The surface that this nanobody covered was made of loops and strand residues, drawn from distant parts of the target's chain and mixing charged, polar and hydrophobic side chains. The target was a gamma-glutamylcyclotransferase AIG2-like domain-containing protein from Actinomycetota. Every structure and outcome here was a model's prediction, and none was a laboratory measurement.

Target sequence: MTRLAVFAYGSLASMASAERTLERPVPNAGLARLTGWRRRWSQARDNLRSEKTFARADDGTVPPHCLGLNIERSADPGPNGVLIEIAEDELDRLGVREMRYDRIDVTAEIATEGRLEFDRVFTFTAKSRNHAETPPPGAVILASYTRAVEAAFEALGPGELDLFRETTDPRPVDVVEGVLVRDQIPVGNPRDW

Starting nanobody: QVQLQESGGGSVQAGGSLRLSCVASGSGSIIEFADWYRQAPGKQRELVAGIDIDGEPFYGDFVKGRFTISRDNAKNTVYLQMDSLKPEDTAVYYCAAIMMPKISFAQFYWGHGTQVTVSS

Folding the sequences together gives this model.
């Protein structure tokens, strides 16, 4: 039986969040590093014309874009993350959650302490239309997104949050509190960011 | 100052119809995206329908073809045609809109709400 995993490097590293998407218990299937890549704030979601819109809590302004985490090829840092075992028929469900990303095979680039137990490991890199080398004007990062990601890495174990911070580029825009004001979010997808 | 004003609410018998209007006024801003929400006493607010600037509609599951959202950009107005009304449609209906001003970032606004009451 072919064993498949996804390498989660952002909000999907939350087992609770992954469980809501996959509608089943999602155990931690191992810590990992992704060699040959770096983690950046270069996924841009159109905050006006997508499945969700957040307004700034302080003044009601609607930022044109919200940034999320992405990975890009790089000679150096290997971002940390967690492996999630998945069934082949669950890849479509993850695709709905990761609608702004392409799924890629990174099996050869996964580093674990022990032997890799999976035949194939996938992860997600931003689609070209959702990639922003530099932030679009007015782009923000939602505070709820940042809190969720850092809580996820804190829960993965000692040192994982520090490593996340050391292997992620600096935030290039303001972090703001948002309120969900337009909601066309698919069932099981994150609603707080 | 931008304002959203709902109208067209009222009382009707089950099976009847109402047409709600939401007019945006102020500073030359246009409606980029507008939603209708409803809230009955003791219940959570729920999405009824939404419409983008191109006229593409979205409907909540409970609508089941009974309601139609539309817009008139020349009047900066969004409409909700509600047909085949049921007592469970009784609620305060709120317009919410993302307004696109000429030279600043988009802004979100709520309307004040209009009561819809459907008698059995």
């Amino acid at each position: 039986m072919t064993r498949l995993a996804v390498f989660a490097y952002g909000s999907l590293a939350s087992m609770a969040s992954a469980e809501r998407t996959l509608e089943r218990p999602v155990p931690n299937a191992g810590l990992a590093r992704l060699t040959g890549w770096r983690r950046r704030w270069s996924q841009a979601r159109d905050n006006l014309r997508s499945e969700k819109t957040f307004a700034r809590a302080d003044d009601g302004t609607v930022p044109p874009h919200c940034l999320g985490l992405n990975i890009e090829r790089s000679a150096d840092p290997g971002p940390n993350g967690v492996l999630i075992e998945i069934a082949e028929d669950e890849l479509d469900r993850l695709g709905v959650r990761e609608m702004r990303y392409d799924r890629i095979d990174v099996t050869a680039e996964i580093a674990t302490e022990g032997r890799l137990e999976f035949d194939r490991v996938f992860t997600f890199t931003a689609k070209s239309r959702n990639h922003a080398e530099t932030p679009p004007p007015g782009a923000v990062i939602l505070a709820s997104y940042t809190r969720a990601v850092e809580a996820a890495f804190e829960a993965l174990g000692p040192g994982e949050l520090d490593l996340f911070r050391e292997t992620t580029d600096p935030r290039p825009v303001d972090v703001v509190e948002g309120v969900l004001v337009r909601d066309q979010i698919p069932v099981g997808n994150p609603r707080d960011w | 100052q931008v304002q959203l004003q709902e109208s067209g609410g009222g009382s009707v018998q089950a099976g009847g119809s109402l047409r709600l209007s939401c007019v945006a006024s102020g500073s030359g801003s246009i409606i980029e995206f507008a939603d209708w929400y409803r809230q009955a006493p003791g219940k959570q607010r729920e999405l009824v329908a939404g419409i983008d600037i191109d006229g593409e509609p979205f409907y909540g599951d409970f609508v089941k073809g009974r309601f139609t959202i539309s817009r008139d950009n020349a009047k900066n107005t969004v409409y909700l045609q509600m047909d085949s009304l049921k007592p469970e449609d009784t609620a305060v209906y709120y317009c919410a809109a993302i307004m696109m001003p000429k030279i600043s970032f988009a802004q979100f606004y709520w309307g004040h709400g209009t009561q819809v009451t459907v008698s059995s």

Residues were numbered sequentially along each chain, without an antibody numbering scheme. Each trial was made from, and compared with, the template, meaning the best design so far. The starting nanobody, the first template, could not be placed on the target with confidence.

Trial 1 made the substitutions E32→S and F33→R in CDR1 and F108→H in CDR3. Predicted affinity diminished versus the template. An acid had been removed and two phenyl rings replaced by polar groups, but neither design had a reliable pose, so contacts could not explain the loss.

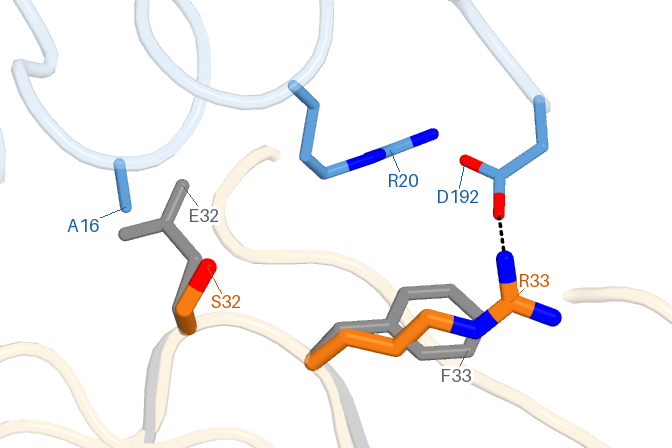
Substitutions F33→R and E32→S near target A16, R20 and D192, the old binder overlaid on the new pose, with old side chains gray, new ones orange and target residues blue. Throughout, dashed lines are the polar contacts of just the one model drawn; a bond that most other predictions lack is treated as absent in the text.

Trial 2 combined D35→R in CDR1 with D54→A and F58→L in CDR2. The variant was thought to be less able to bind. Removing two acids and adding an arginine made the binder more positive, and its placement remained uncertain.

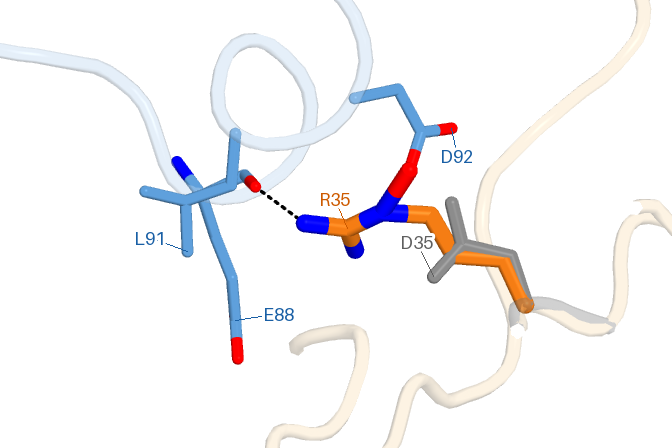
Substitution D35→R near target E88, L91 and D92, the old binder overlaid on the new pose.

Trial 3 paired D52→N in CDR2 with F108→Y and was classified as affinity-reducing in the prediction. Both changes were conservative, an acid to its amide and a hydroxyl added to a ring, and no dependable interface emerged.

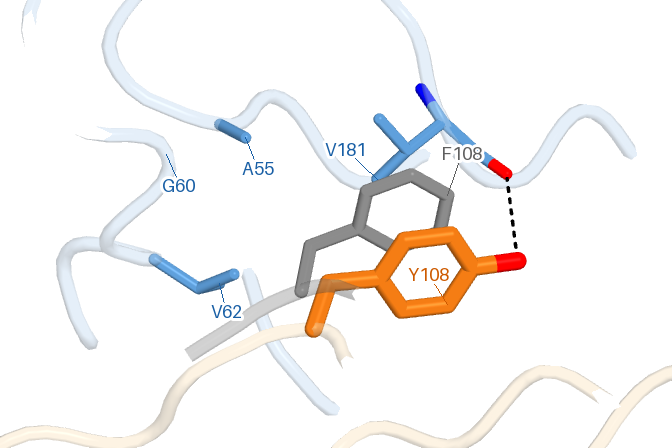
Substitution F108→Y with target A55, G60, V62 and V181.

Trial 4 introduced F33→A, D35→F and D52→S. Computed affinity fell below the template's. In effect, a ring moved along CDR1 while two negative charges disappeared, again without a trustworthy pose.

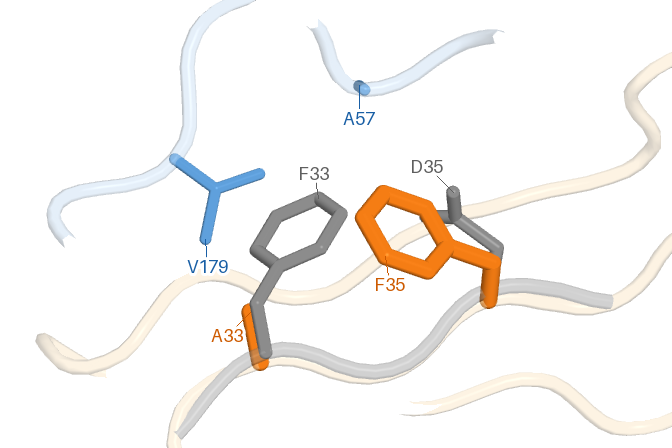
Substitutions F33→A and D35→F near target A57 and V179, the old binder overlaid on the new pose.

Trial 5 joined D35→W to I98→Q and A106→F in CDR3. These were expected to leave the binder less able to bind. Large aromatics can bury much surface, but adding them here settled no binding mode.

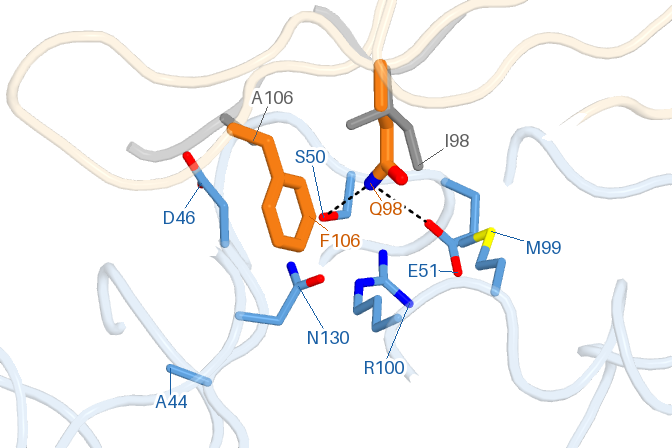
Substitutions A106→F and I98→Q near target D46, E51, M99 and R100, the old binder overlaid on the new pose.

Trial 6 made D54→G, F58→L and, in CDR3, F105→S. The model classed the set as affinity-reducing. All three side chains shrank, and there were no credible contacts from which to read a cause.

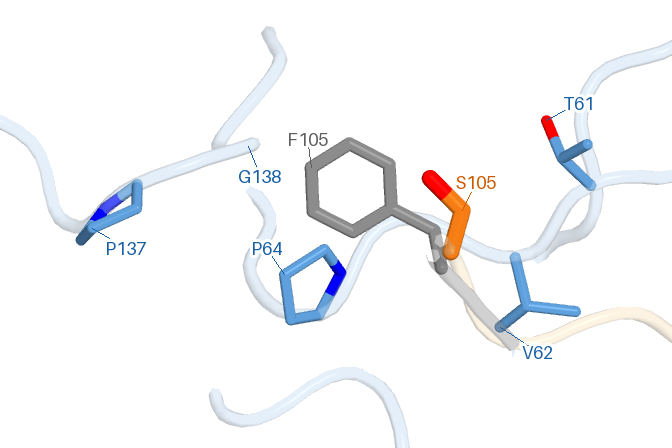
Substitution F105→S with target T61, V62, P64 and P137.

Trial 7 tested D35→F, F58→L and F105→V. Predicted affinity was again diminished. Keeping position 105 hydrophobic did not yield a reliable pose in this combination, and the starting nanobody remained the template.

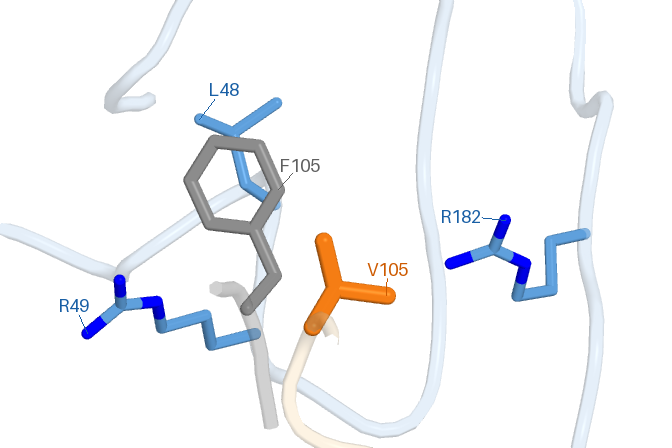
Substitution F105→V near target L48, R49 and R182, the old binder overlaid on the new pose.

Trial 8 paired F58→R with I98→T. The variant was thought to bind about as well as the template. Unlike the template, it had a confident pose: binder R58 hydrogen-bonded to the backbone of target D183 and lay against Q184, while binder T98 touched target V62. However, R58 also came close to target R182, and repulsion between the positive charges may have offset any gain. Neither substitution was kept.

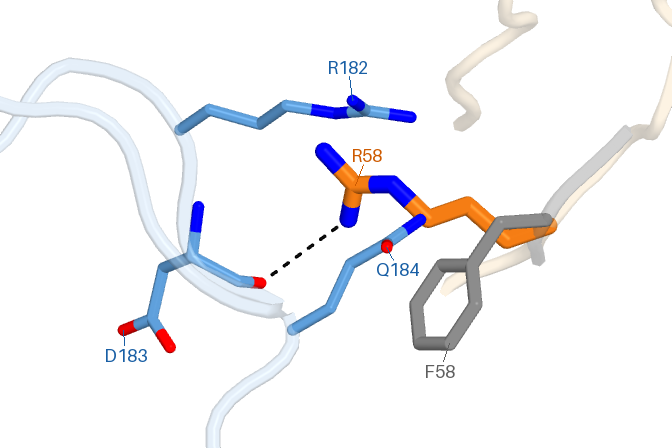
Substitution F58→R with target R182, D183 and Q184.

Trial 9 brought together E32→F, F33→T and A106→Y. In the prediction, the set was strongly affinity-enhancing, and a defined interface appeared. Binder F32 rested against target L48 and R49, and binder T33 against target R182. Binder Y106 also packed against L48, and its backbone formed a hydrogen bond with the backbone of target V62.

CDR1 and CDR3 thus converged on one leucine, whose nonpolar side chain plausibly suited the new rings. No single substitution could take the credit, and a ring at 106 had not sufficed in trial 5. This variant became the template.

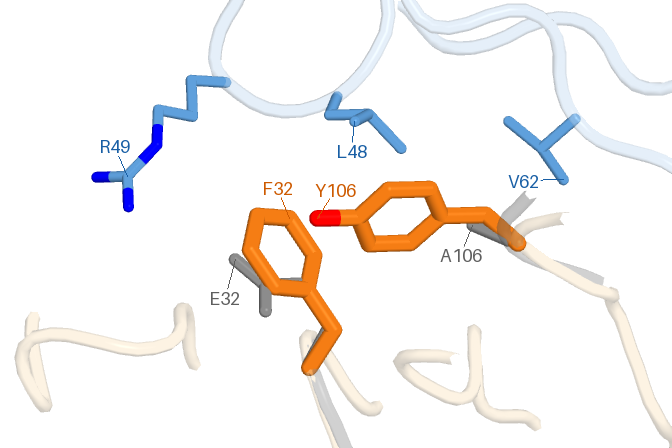
Substitutions A106→Y and E32→F with target L48, R49 and V62.

Trial 10 made F32→I, I53→D in CDR2 and Q107→F in CDR3. Modelled affinity improved over the template. Binder I53 had only grazed target R49, whereas D53 formed a salt bridge with it, and the bridge from binder D54 to that arginine was lost. Binder I32 kept the contact with target L48 but let go of R49. Binder Q107 had hydrogen-bonded to the backbone of target D59 and G60 and touched T61; F107 instead lay against G60 and T61, where glycine's lack of a side chain can let a ring approach closely.

Unchanged residues shifted too. Binder T33 left target R182, touched R49 and hydrogen-bonded to the backbone of L48. In the framework, binder L47 gained contact with target Q184, while binder Y37 lost its hydrogen bond to the backbone of target V181. The new packing and relocated salt bridge apparently outweighed the losses, and all three substitutions were carried forward.

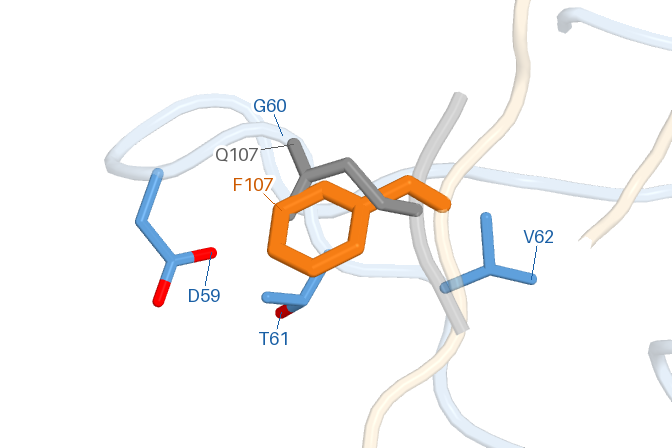
Substitution Q107→F with target D59, G60, T61 and V62.

Trial 11 introduced I32→R, D35→R and F58→L. The variant was expected to be far less able to bind, and it had no dependable pose. In the template, binder I32 had packed against target L48, D35 had formed a salt bridge with target R182, and F58 had rested on target Q184. The likely problem was positive charge, placed both beside a leucine and opposite an arginine, though the effects were not separated.

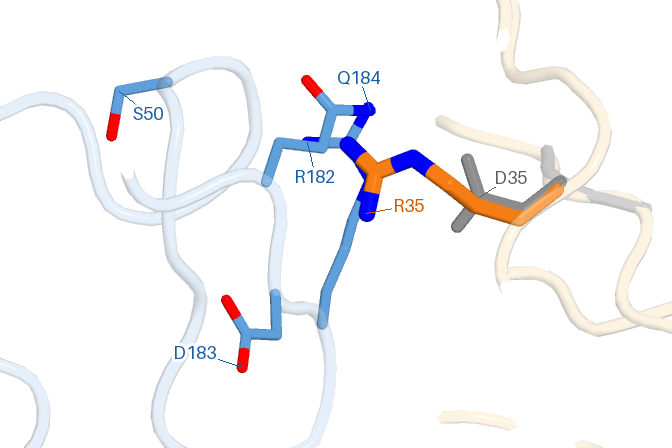
Substitution D35→R near target R182, D183 and Q184, the variant overlaid on the template's pose.

Trial 12 combined F58→L, Y106→R and F107→V. The computed classification was strongly affinity-reducing, with the pose again uncertain. Binder Y106 had covered target L48, V62 and P64, F107 had covered G60 and T61, and F58 had touched Q184. A charged arginine and smaller aliphatic side chains probably could not replace those flat surfaces.

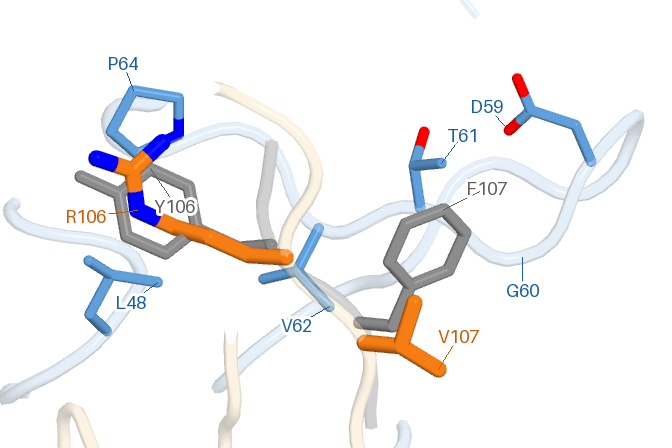
Substitutions Y106→R and F107→V with target L48, G60, T61, V62 and P64.

Trial 13 made T33→Y, D35→Q and F58→Q. Predicted affinity dropped sharply, and the binder could no longer be placed reliably. Tyrosine may have been too bulky where binder T33 had met the backbone of target L48. Glutamine at 35 lacked the charge to pair with target R182, and the effect of replacing F58, which had leaned on target Q184, could not be isolated.

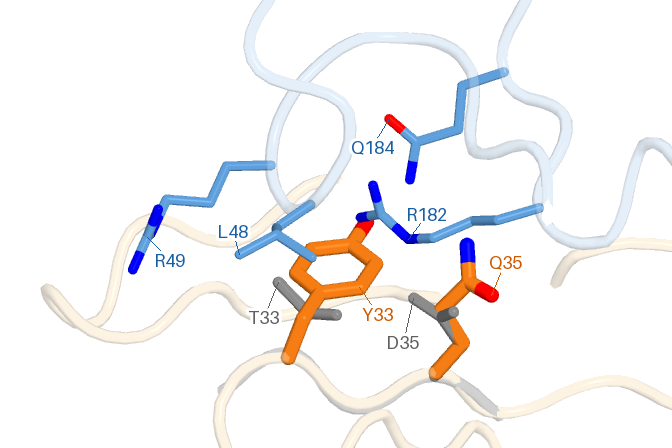
Substitutions T33→Y and D35→Q near target L48, R49, R182 and Q184, the variant overlaid on the template's pose.

Trial 14 tested D35→Q, D53→Q and Y106→W. These were thought to leave the binder much less able to bind, and no confident pose survived. Neutralizing both aspartates removed the partners of target R182 and R49, which might alone explain the result. Whether tryptophan could take over the packing of Y106 against target L48, V62 and P64 therefore stayed unresolved.

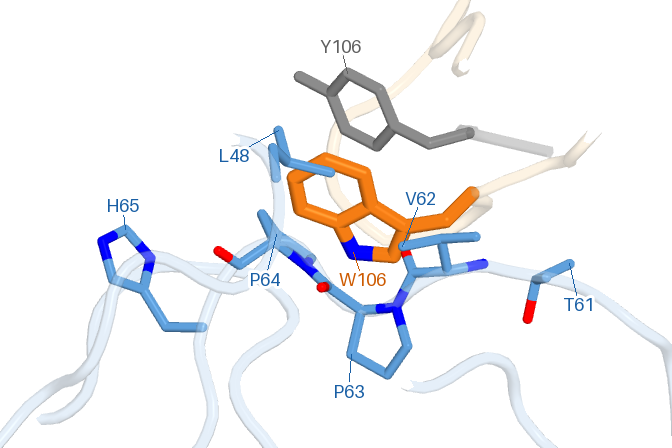
Substitution Y106→W near target L48, V62 and P64, the variant overlaid on the template's pose.

Trial 15 paired D54→Y with F58→N and was predicted to be affinity-enhancing. Binder D54 had lacked a steady contact, and Y54 only brushed target R49, which binder T33 ceased to touch. At 58, packing against target Q184 gave way to a hydrogen bond with it. Amides pair well as donor and acceptor, so this bond was a plausible source of the gain, although N58 was never tested alone. Both substitutions were kept.

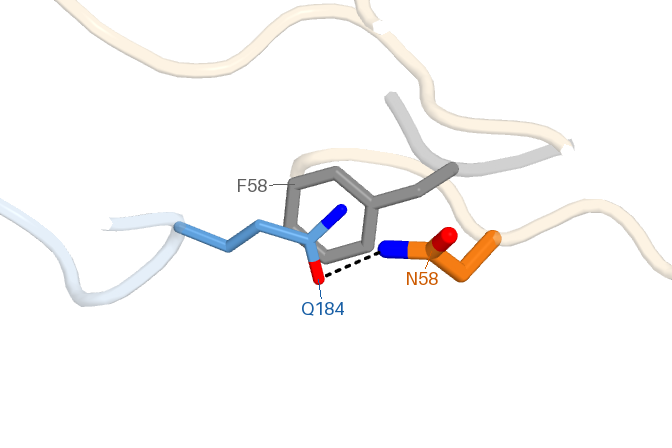
Substitution F58→N with target Q184.

The design from trial 15 was the best overall, with a confident interface and far better predicted binding than the start. It carried E32→I, F33→T, I53→D, D54→Y, F58→N, A106→Y and Q107→F.

Final nanobody: QVQLQESGGGSVQAGGSLRLSCVASGSGSIIITADWYRQAPGKQRELVAGIDDYGEPNYGDFVKGRFTISRDNAKNTVYLQMDSLKPEDTAVYYCAAIMMPKISFYFFYWGHGTQVTVSS

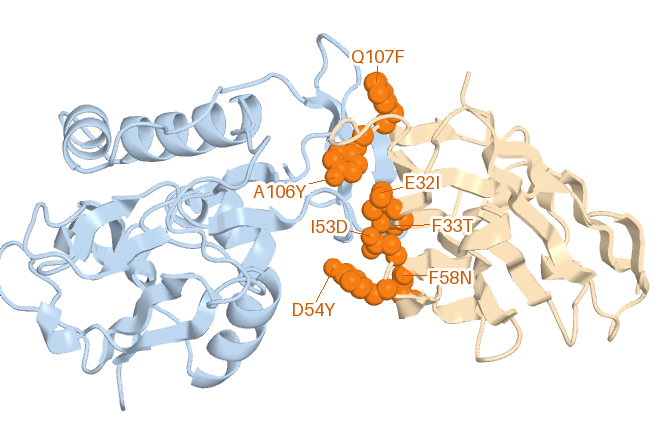
The whole final complex, with the target pale blue, the binder pale orange and side chains that differ from the start as orange spheres.

The predictions favored a binder that surrounded target L48 with nonpolar surface and met the target's arginines with acids. For L48, that meant a hydrophobic residue at binder 32, a small threonine at 33 bonding to the leucine's backbone, and tyrosine at 106, which also engaged target V62 and P64. Binder D35 paired with target R182, and binder D53 with target R49. Target Q184 took hydrogen bonds from binder D35 and N58, and target G60 and T61 accommodated a ring at binder 107. The original binder I98 packed against target L48, T53 and R182, and F108 against V181 and R182, while framework L47 and Q44 reached target Q184 and V187.

The predictions disfavored combinations that neutralized or reversed the bridging aspartates, put arginine near target L48 or R182, enlarged position 33, or removed the rings at 106 and 107. Because substitutions always came in groups, these preferences were firmer as a pattern than as rules for any single position.